# Mutating a nanobody against a DUF4440 protein

A tryptophan on a β-strand, with a loop and helices nearby, marked the site on our target, a DUF4440 domain-containing protein from Bacillaceae. All structures and outcomes here came from computation, not experiment.

Target sequence: MDTDFAVLQNTFKKLEECLLQPEIRKSAEELDQLLADDFLEITSTGKRKDKRDCMDGLDIPEMKLSHFSIRILGEGIVQTIYTIQIFERKTLRSSIWRFDGLRWQMIFHQGTVAE

Starting nanobody: QVQLQESGGGLVQAGGSLRLSCTTSGFTSNINQLSWFRQAPGEEREFVGAIRLDTGRTDYADSVKGRFTISRDNAKNTFYLQMNSLKTEDTAVYYCAAARLHLVYSRDSENFAYWGQGTQVTVSS

Backbone model:
Amino acid sequence: MDTDFAVLQNTFKKLEECLLQPEIRKSAEELDQLLADDFLEITSTGKRKDKRDCMDGLDIPEMKLSHFSIRILGEGIVQTIYTIQIFERKTLRSSIWRFDGLRWQMIFHQGTVAE
Amino acid sequence: QVQLQESGGGLVQAGGSLRLSCTTSGFTSNINQLSWFRQAPGEEREFVGAIRLDTGRTDYADSVKGRFTISRDNAKNTFYLQMNSLKTEDTAVYYCAAARLHLVYSRDSENFAYWGQGTQVTVSS
């Protein structure tokens, strides 16, 4: 793959944006593709969830993503960092994605309420 | 869902040209590779060429390199396969297929999630 940093960053931004869309959030098939079997989430309200908890579908509030960046943490490991606006509430988000030789899947997501 | 529909197939004489179209619809932000495959009667499905949507890079099977060109029209959500210098061996049903955004580049048809129904191309001698 002929990848520079800007292309990689845009790809991960699009992956995170896909996970915000109702078509993805309501689809067990699409969530199964994007989330690793060992996926773990810590929600902005302090709850721990795994892949099984997500497979019945996710909430579909209006969410706006901003301030997106990535960090390459190692071979096949990328961290995303961004802001989500939901109504009047802003949260800071981070995910960790792992490459398995064929595809990228999210292994971790955490949200934190922001001021 | 991503939906793909091919068009532009038909009968053409050897040495001639034909342009196939693949119109994409639905949730197209979920794809990053559009590929063309073809299948002749009694044969296995064969990779023809691909375009990576993030980079615009194209790749082609050796059998068509230099004769076929993939392009896209972003405004129309349409991809094209321009086929020049056609040979009778190019006769096949042509399929467009798309791979999910999270997938690395692949020529393997089993890694493609979305498929059109195909369009027949027949090259007569």

Numbering runs sequentially along each chain, not by an antibody scheme, and residues belong to the binder unless assigned to the target.

In the starting model, CDR3 residues His102 and Val104 made backbone hydrogen bonds with the target's Trp104 and Leu102, respectively. Both CDR1 and CDR2 touched helical parts of the target.

## Tyr103 and Ala104

Tyrosine in place of Leu103 and alanine in place of Val104 were evaluated together, and the prediction was unfavorable. Tyr103 added packing and a hydrogen bond with target Arg103, but Ala104 stopped packing against target Leu102. Over in CDR1, Phe27 lost the target's Cys18, Gln21 and Ile24, which may have outweighed the gain.

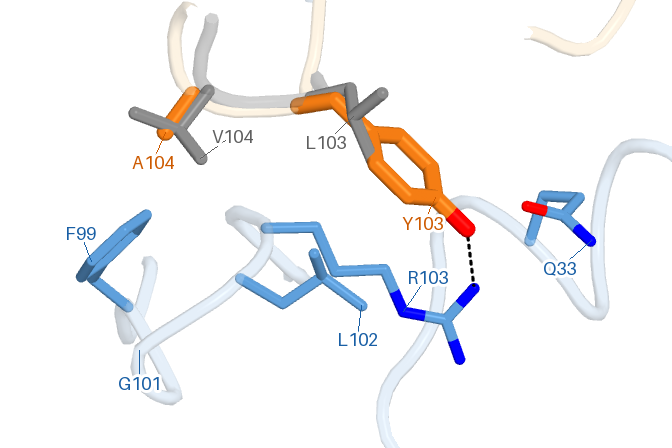
Tyr103 and Ala104 near target Phe99, Leu102 and Arg103, with old side chains gray, new ones orange and target residues blue. Throughout, dashed lines are the polar contacts of just the one model drawn; the discussion ignores those that don't recur across predictions.

## Gln57 and Gly101

Glutamine in place of Arg57, glycine in place of Leu101: predicted binding sharply down. Arg57 had formed a salt bridge with target Asp2, and Leu101 had rested against target Lys14 and Leu15. No reliable pose emerged, perhaps because glycine removed that packing and loosened CDR3.

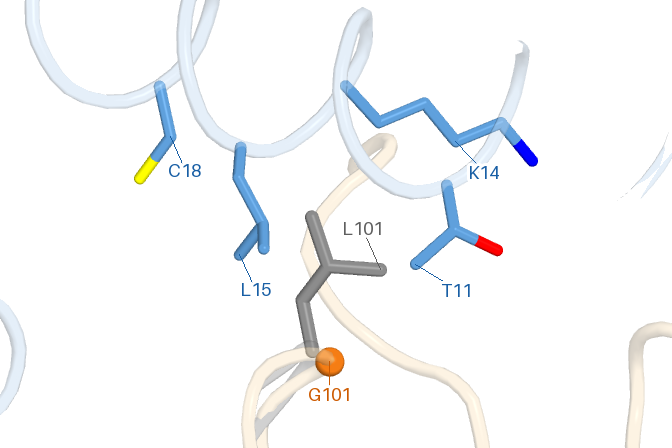
Glycine in place of Leu101, near target Lys14 and Leu15.

## Trp27 and Ala57

Honestly, tryptophan in place of Phe27 with alanine in place of Arg57 looked like a wash in the model. The larger ring kept target Gln21 and Ile24 but lost Cys18. Alanine gave up the salt bridge to target Asp2, suggesting it was dispensable. Neither mutation was kept.

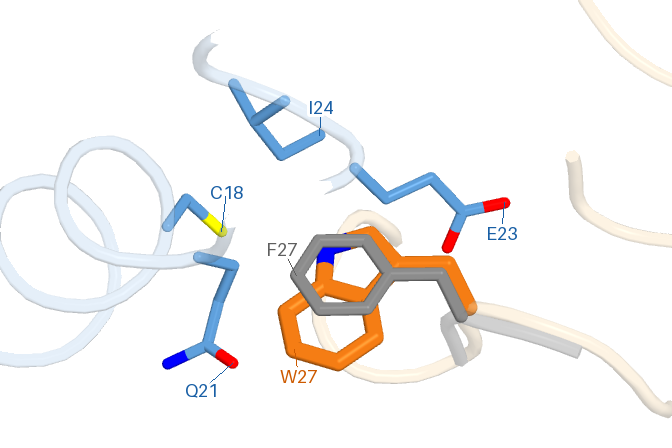
Tryptophan in place of Phe27, near target Cys18, Gln21 and Ile24.

## Tyr100 and Met104

What tyrosine in place of Arg100 and methionine in place of Val104 did to predicted binding was reduce it greatly. Arginine had paired with the target's Glu29 and Glu30, while valine had touched its Phe99 and Leu102. The complex could not be modelled confidently, plausibly because tyrosine offered those acids no positive charge.

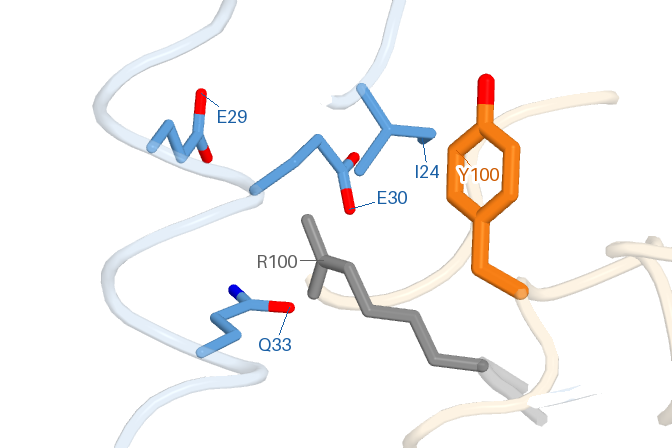
Tyrosine in place of Arg100, near target Glu29 and Glu30.

## Tyr27 and Asn100

For tyrosine in place of Phe27 and asparagine in place of Arg100, the computed verdict was strongly unfavorable. There was no dependable pose to inspect, but losing arginine's salt bridges seemed a likelier cause than adding a hydroxyl to the CDR1 ring.

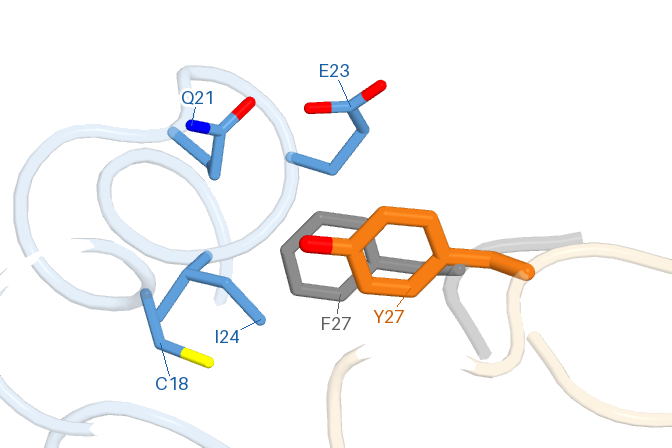
Tyrosine in place of Phe27, near target Cys18 and Ile24.

## Gln100 and Met104

Glutamine in place of Arg100, methionine in place of Val104: modelled binding far below the working design. Again the placement was uncertain. Glutamine can donate hydrogen bonds but cannot replace a charge, and methionine's bulk may also have hurt.

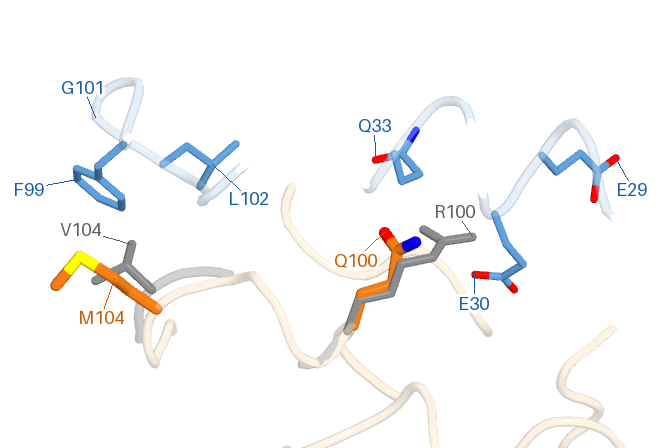
Gln100 and Met104 near target Glu29, Glu30 and Phe99.

## Pro103 and Gly114

Proline in place of Leu103 with glycine in place of Tyr114 looked like a long step backward in the prediction. Leucine had lain against target Leu102, and tyrosine had hydrogen-bonded to target Glu30. Glycine lacks that donor and proline may have distorted the paired backbone, though no trustworthy pose confirmed it.

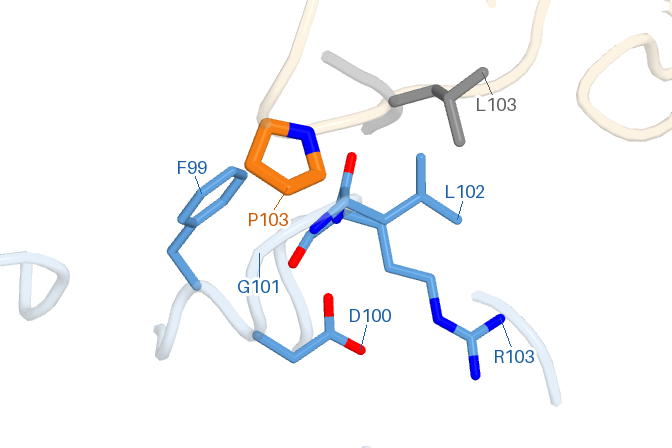
Pro103, overlaid on the earlier pose, near target Leu102 and Arg103.

## Asn54 and Asn102

Asparagine in place of both Asp54 and His102 improved predicted binding. In CDR2, Asn54 traded packing against target Val7 for a hydrogen bond to target Thr11. Asn102 preserved histidine's hydrogen bonds to the target backbone at Gln33 and Trp104, while its packing gained target Leu15 and dropped Gln33 and Arg103. The compact amide may have fitted better, but either mutation could have been responsible. This became the working design.

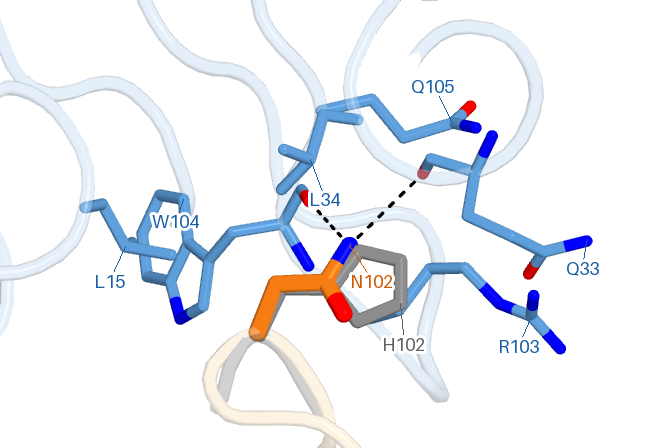
Asparagine in place of His102, near target Leu15, Gln33 and Trp104.

## Asp102 and Tyr104

Aspartate in place of Asn102 and tyrosine in place of Val104 drew a strongly unfavorable prediction. No convincing pose was found. Aspartate's side chain cannot donate hydrogen bonds to backbone carbonyls, and tyrosine may have crowded target Phe99.

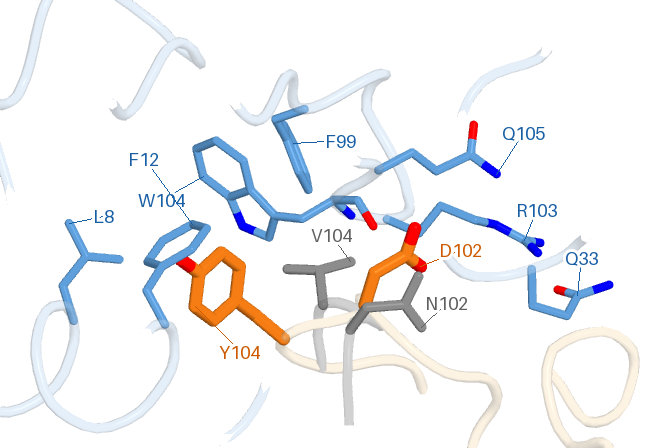
Asp102 and Tyr104, overlaid on the earlier pose, near target Phe99 and Trp104.

## Ala104 and His111

Alanine in place of Val104, histidine in place of Asn111: predicted binding up. Alanine kept its contact with target Phe99 and its backbone bond to target Leu102, but no longer packed against that leucine. His111 touched the leucine as asparagine had, and Asn54 picked up target Val7. These modest shifts did not clearly explain the gain. Both mutations were carried forward.

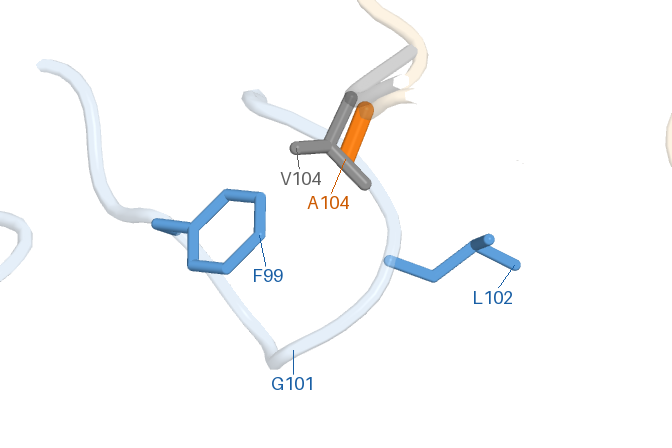
Alanine in place of Val104, near target Phe99 and Leu102.

## Thr27 and His100

Frankly, threonine in place of Phe27 with histidine in place of Arg100 looked like a major setback in the model. Threonine exchanged the ring's broad packing for contact and a hydrogen bond with target Glu23. Histidine hydrogen-bonded to target Glu30, probably a poor substitute for arginine's salt bridges.

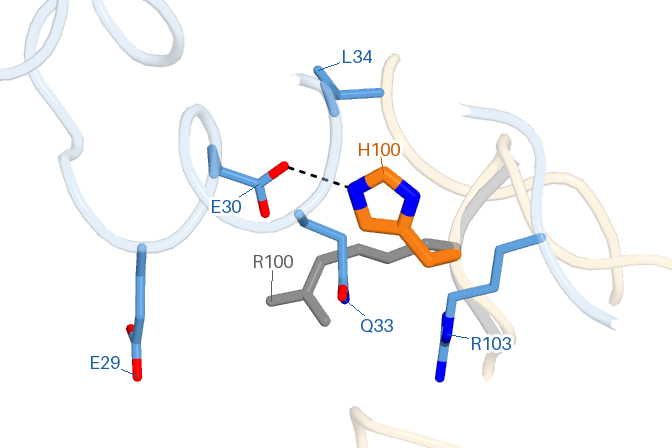
Histidine in place of Arg100, near target Glu29, Glu30 and Gln33.

## Thr29 and Asp102

Threonine in place of Ser29 and aspartate in place of Asn102 greatly reduced expected binding. Position 29 only grazed target Cys18 either way. Asp102 gained a salt bridge to target Arg103 but lost the side-chain hydrogen bonds to the target backbone. Arg100 also lost target Glu29 and sat near the like-charged target Arg103, so the new ion pair apparently came at a high price.

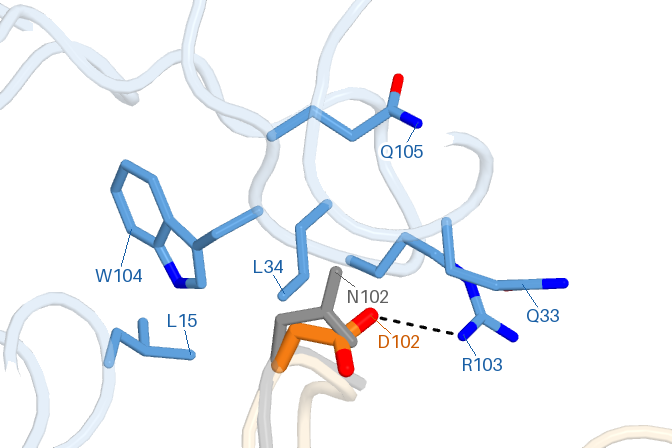
Aspartate in place of Asn102, near target Gln33, Arg103 and Trp104.

## Lys57 and Met112

Lysine in place of Arg57 and methionine in place of Phe112 were assessed, and the computed call was neutral. Neither position held a lasting target contact in the working design or the mutant, and neither mutation was retained.

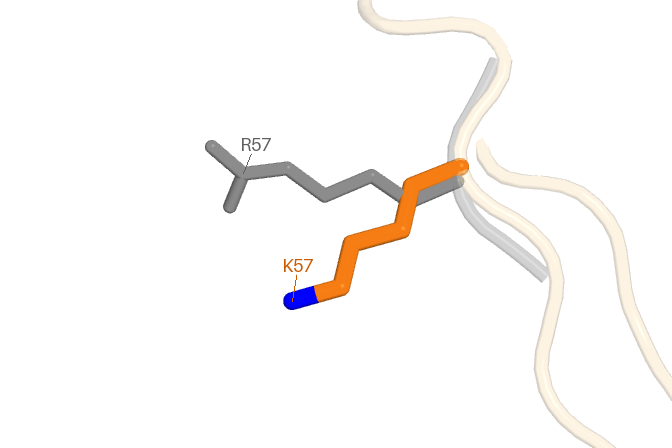
Lysine in place of Arg57, with no target residue close enough to draw.

## Leu99 and Tyr103

Leucine in place of Ala99, tyrosine in place of Leu103: modelled binding up. Tyrosine kept the packing against the target's Leu102 and Arg103 and added hydrogen bonds to its Gln33 and Arg103. Leu99 made no lasting target contact but might have shaped CDR3. Tyr103 and Ala104 had fared worse together in the starting nanobody, so context probably mattered. Both new mutations joined the working design.

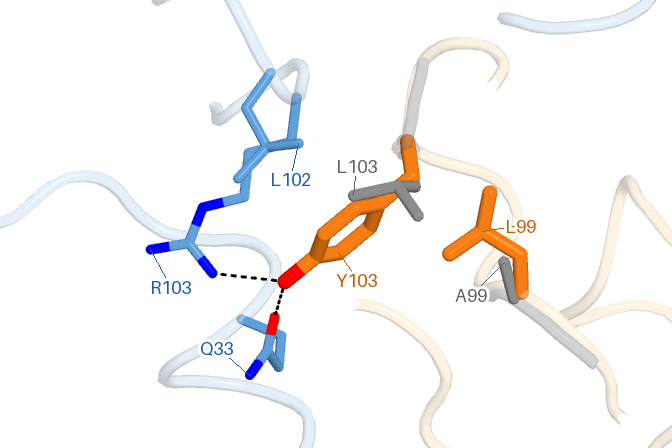
Leu99 and Tyr103 with target Gln33, Leu102 and Arg103.

## Met102 and Tyr104

Methionine in place of Asn102 with tyrosine in place of Ala104 looked much worse in the prediction. Backbone pairing survived and tyrosine reached target Met1, but methionine lacked the amide's hydrogen bonds, and Asn30 lost its bond to target Glu30. Bulk apparently could not replace those polar contacts.

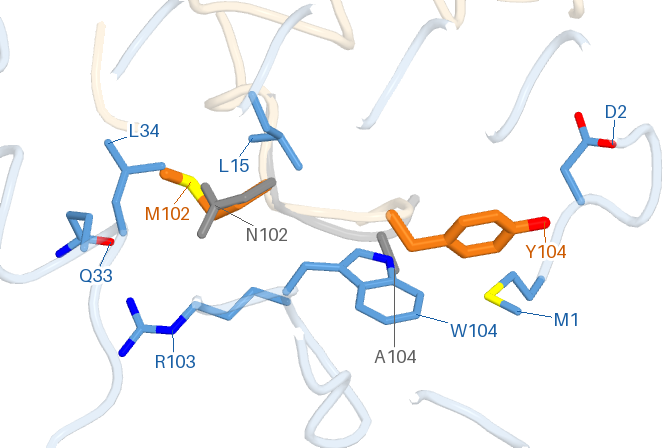
Met102 and Tyr104 near target Met1, Gln33 and Trp104.

## Trp101 and Ile104

What tryptophan in place of Leu101 and isoleucine in place of Ala104 did to computed binding was cut it severely. The larger side chains may have overfilled the spaces beside target Lys14, Leu15 and Phe99, but the pose was too uncertain to tell.

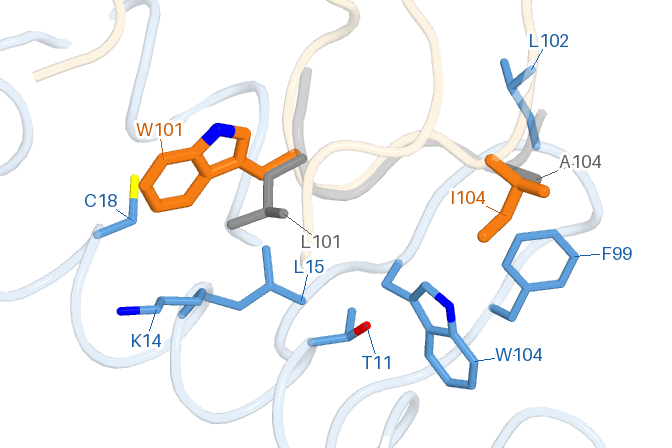
Trp101 and Ile104 near target Lys14, Leu15 and Phe99.

## Asn55 and Val114

For asparagine in place of Thr55 and valine in place of Tyr114, the prediction was unfavorable. Position 55 lost only a glancing touch on target Val7, and Phe27 slipped off target Cys18. The likelier cost was losing tyrosine's hydrogen bond to target Glu30.

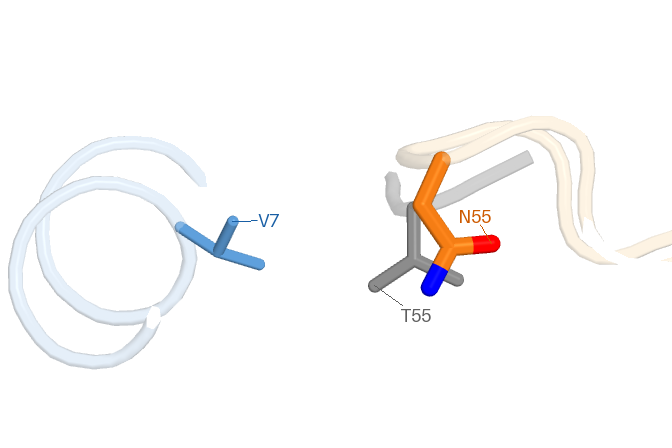
Asparagine in place of Thr55, near target Val7.

## Ser30 and Ser102

Serine in place of both Asn30 and Asn102: predicted binding down. Ser30 lost the hydrogen bond to target Glu30, and Ser102 retained only the backbone pairing with target Trp104. Serine was probably too short to reach asparagine's partners.

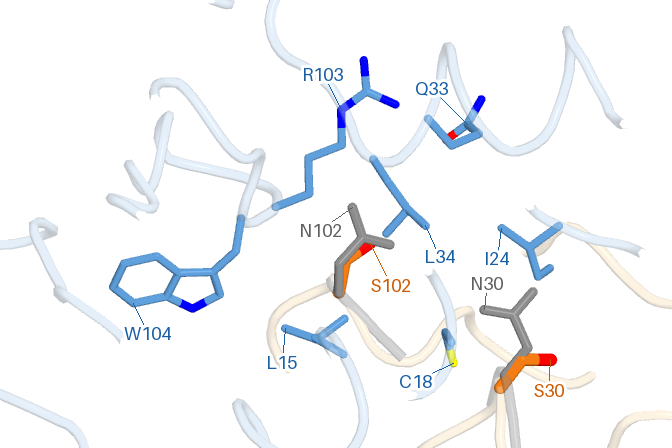
Ser30 and Ser102 with target Cys18, Gln33 and Trp104.

## The resulting nanobody

The best design carried Asn54, Leu99, Asn102, Tyr103, Ala104 and His111. Its interface was modelled with confidence, and its predicted binding was far better than the starting nanobody's.

Final sequence: QVQLQESGGGLVQAGGSLRLSCTTSGFTSNINQLSWFRQAPGEEREFVGAIRLNTGRTDYADSVKGRFTISRDNAKNTFYLQMNSLKTEDTAVYYCAALRLNYAYSRDSEHFAYWGQGTQVTVSS

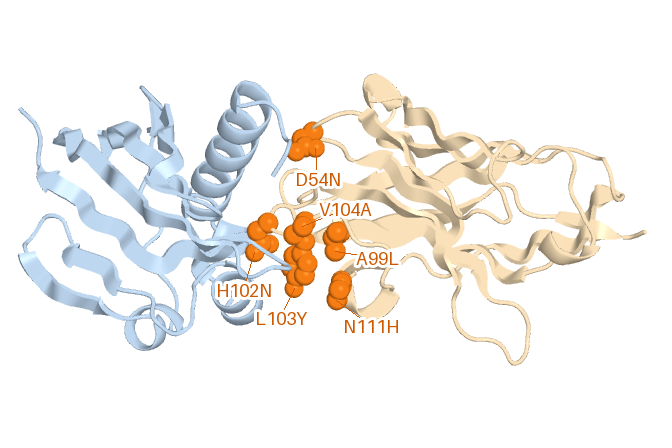
The final complex, with the target pale blue, the binder pale orange and mutated side chains as orange spheres.

## What this target wanted

The predictions favored a CDR3 whose backbone paired with the target's Leu102 and Trp104. Along that binder loop, they preferred arginine at 100 for the target's acidic Glu29 and Glu30, leucine at 101 against the helix, and a compact, neutral hydrogen-bond donor at 102. Tyrosine at 103 and a small residue at 104 did well alongside the other retained mutations.

Around that core, the models favored an aromatic ring at 27, asparagine at 54 facing target Thr11, histidine at 111 against target Leu102, and donors at 30 and 114 for target Glu30. Position 57 appeared tolerant.

Since mutations came in pairs, individual blame remained an inference. Even so, the predictions argued against replacing Arg100, putting glycine or tryptophan at 101, using aspartate, methionine or serine at 102, introducing proline at 103, going larger than valine at 104, or removing the hydrogen bonds to target Glu30.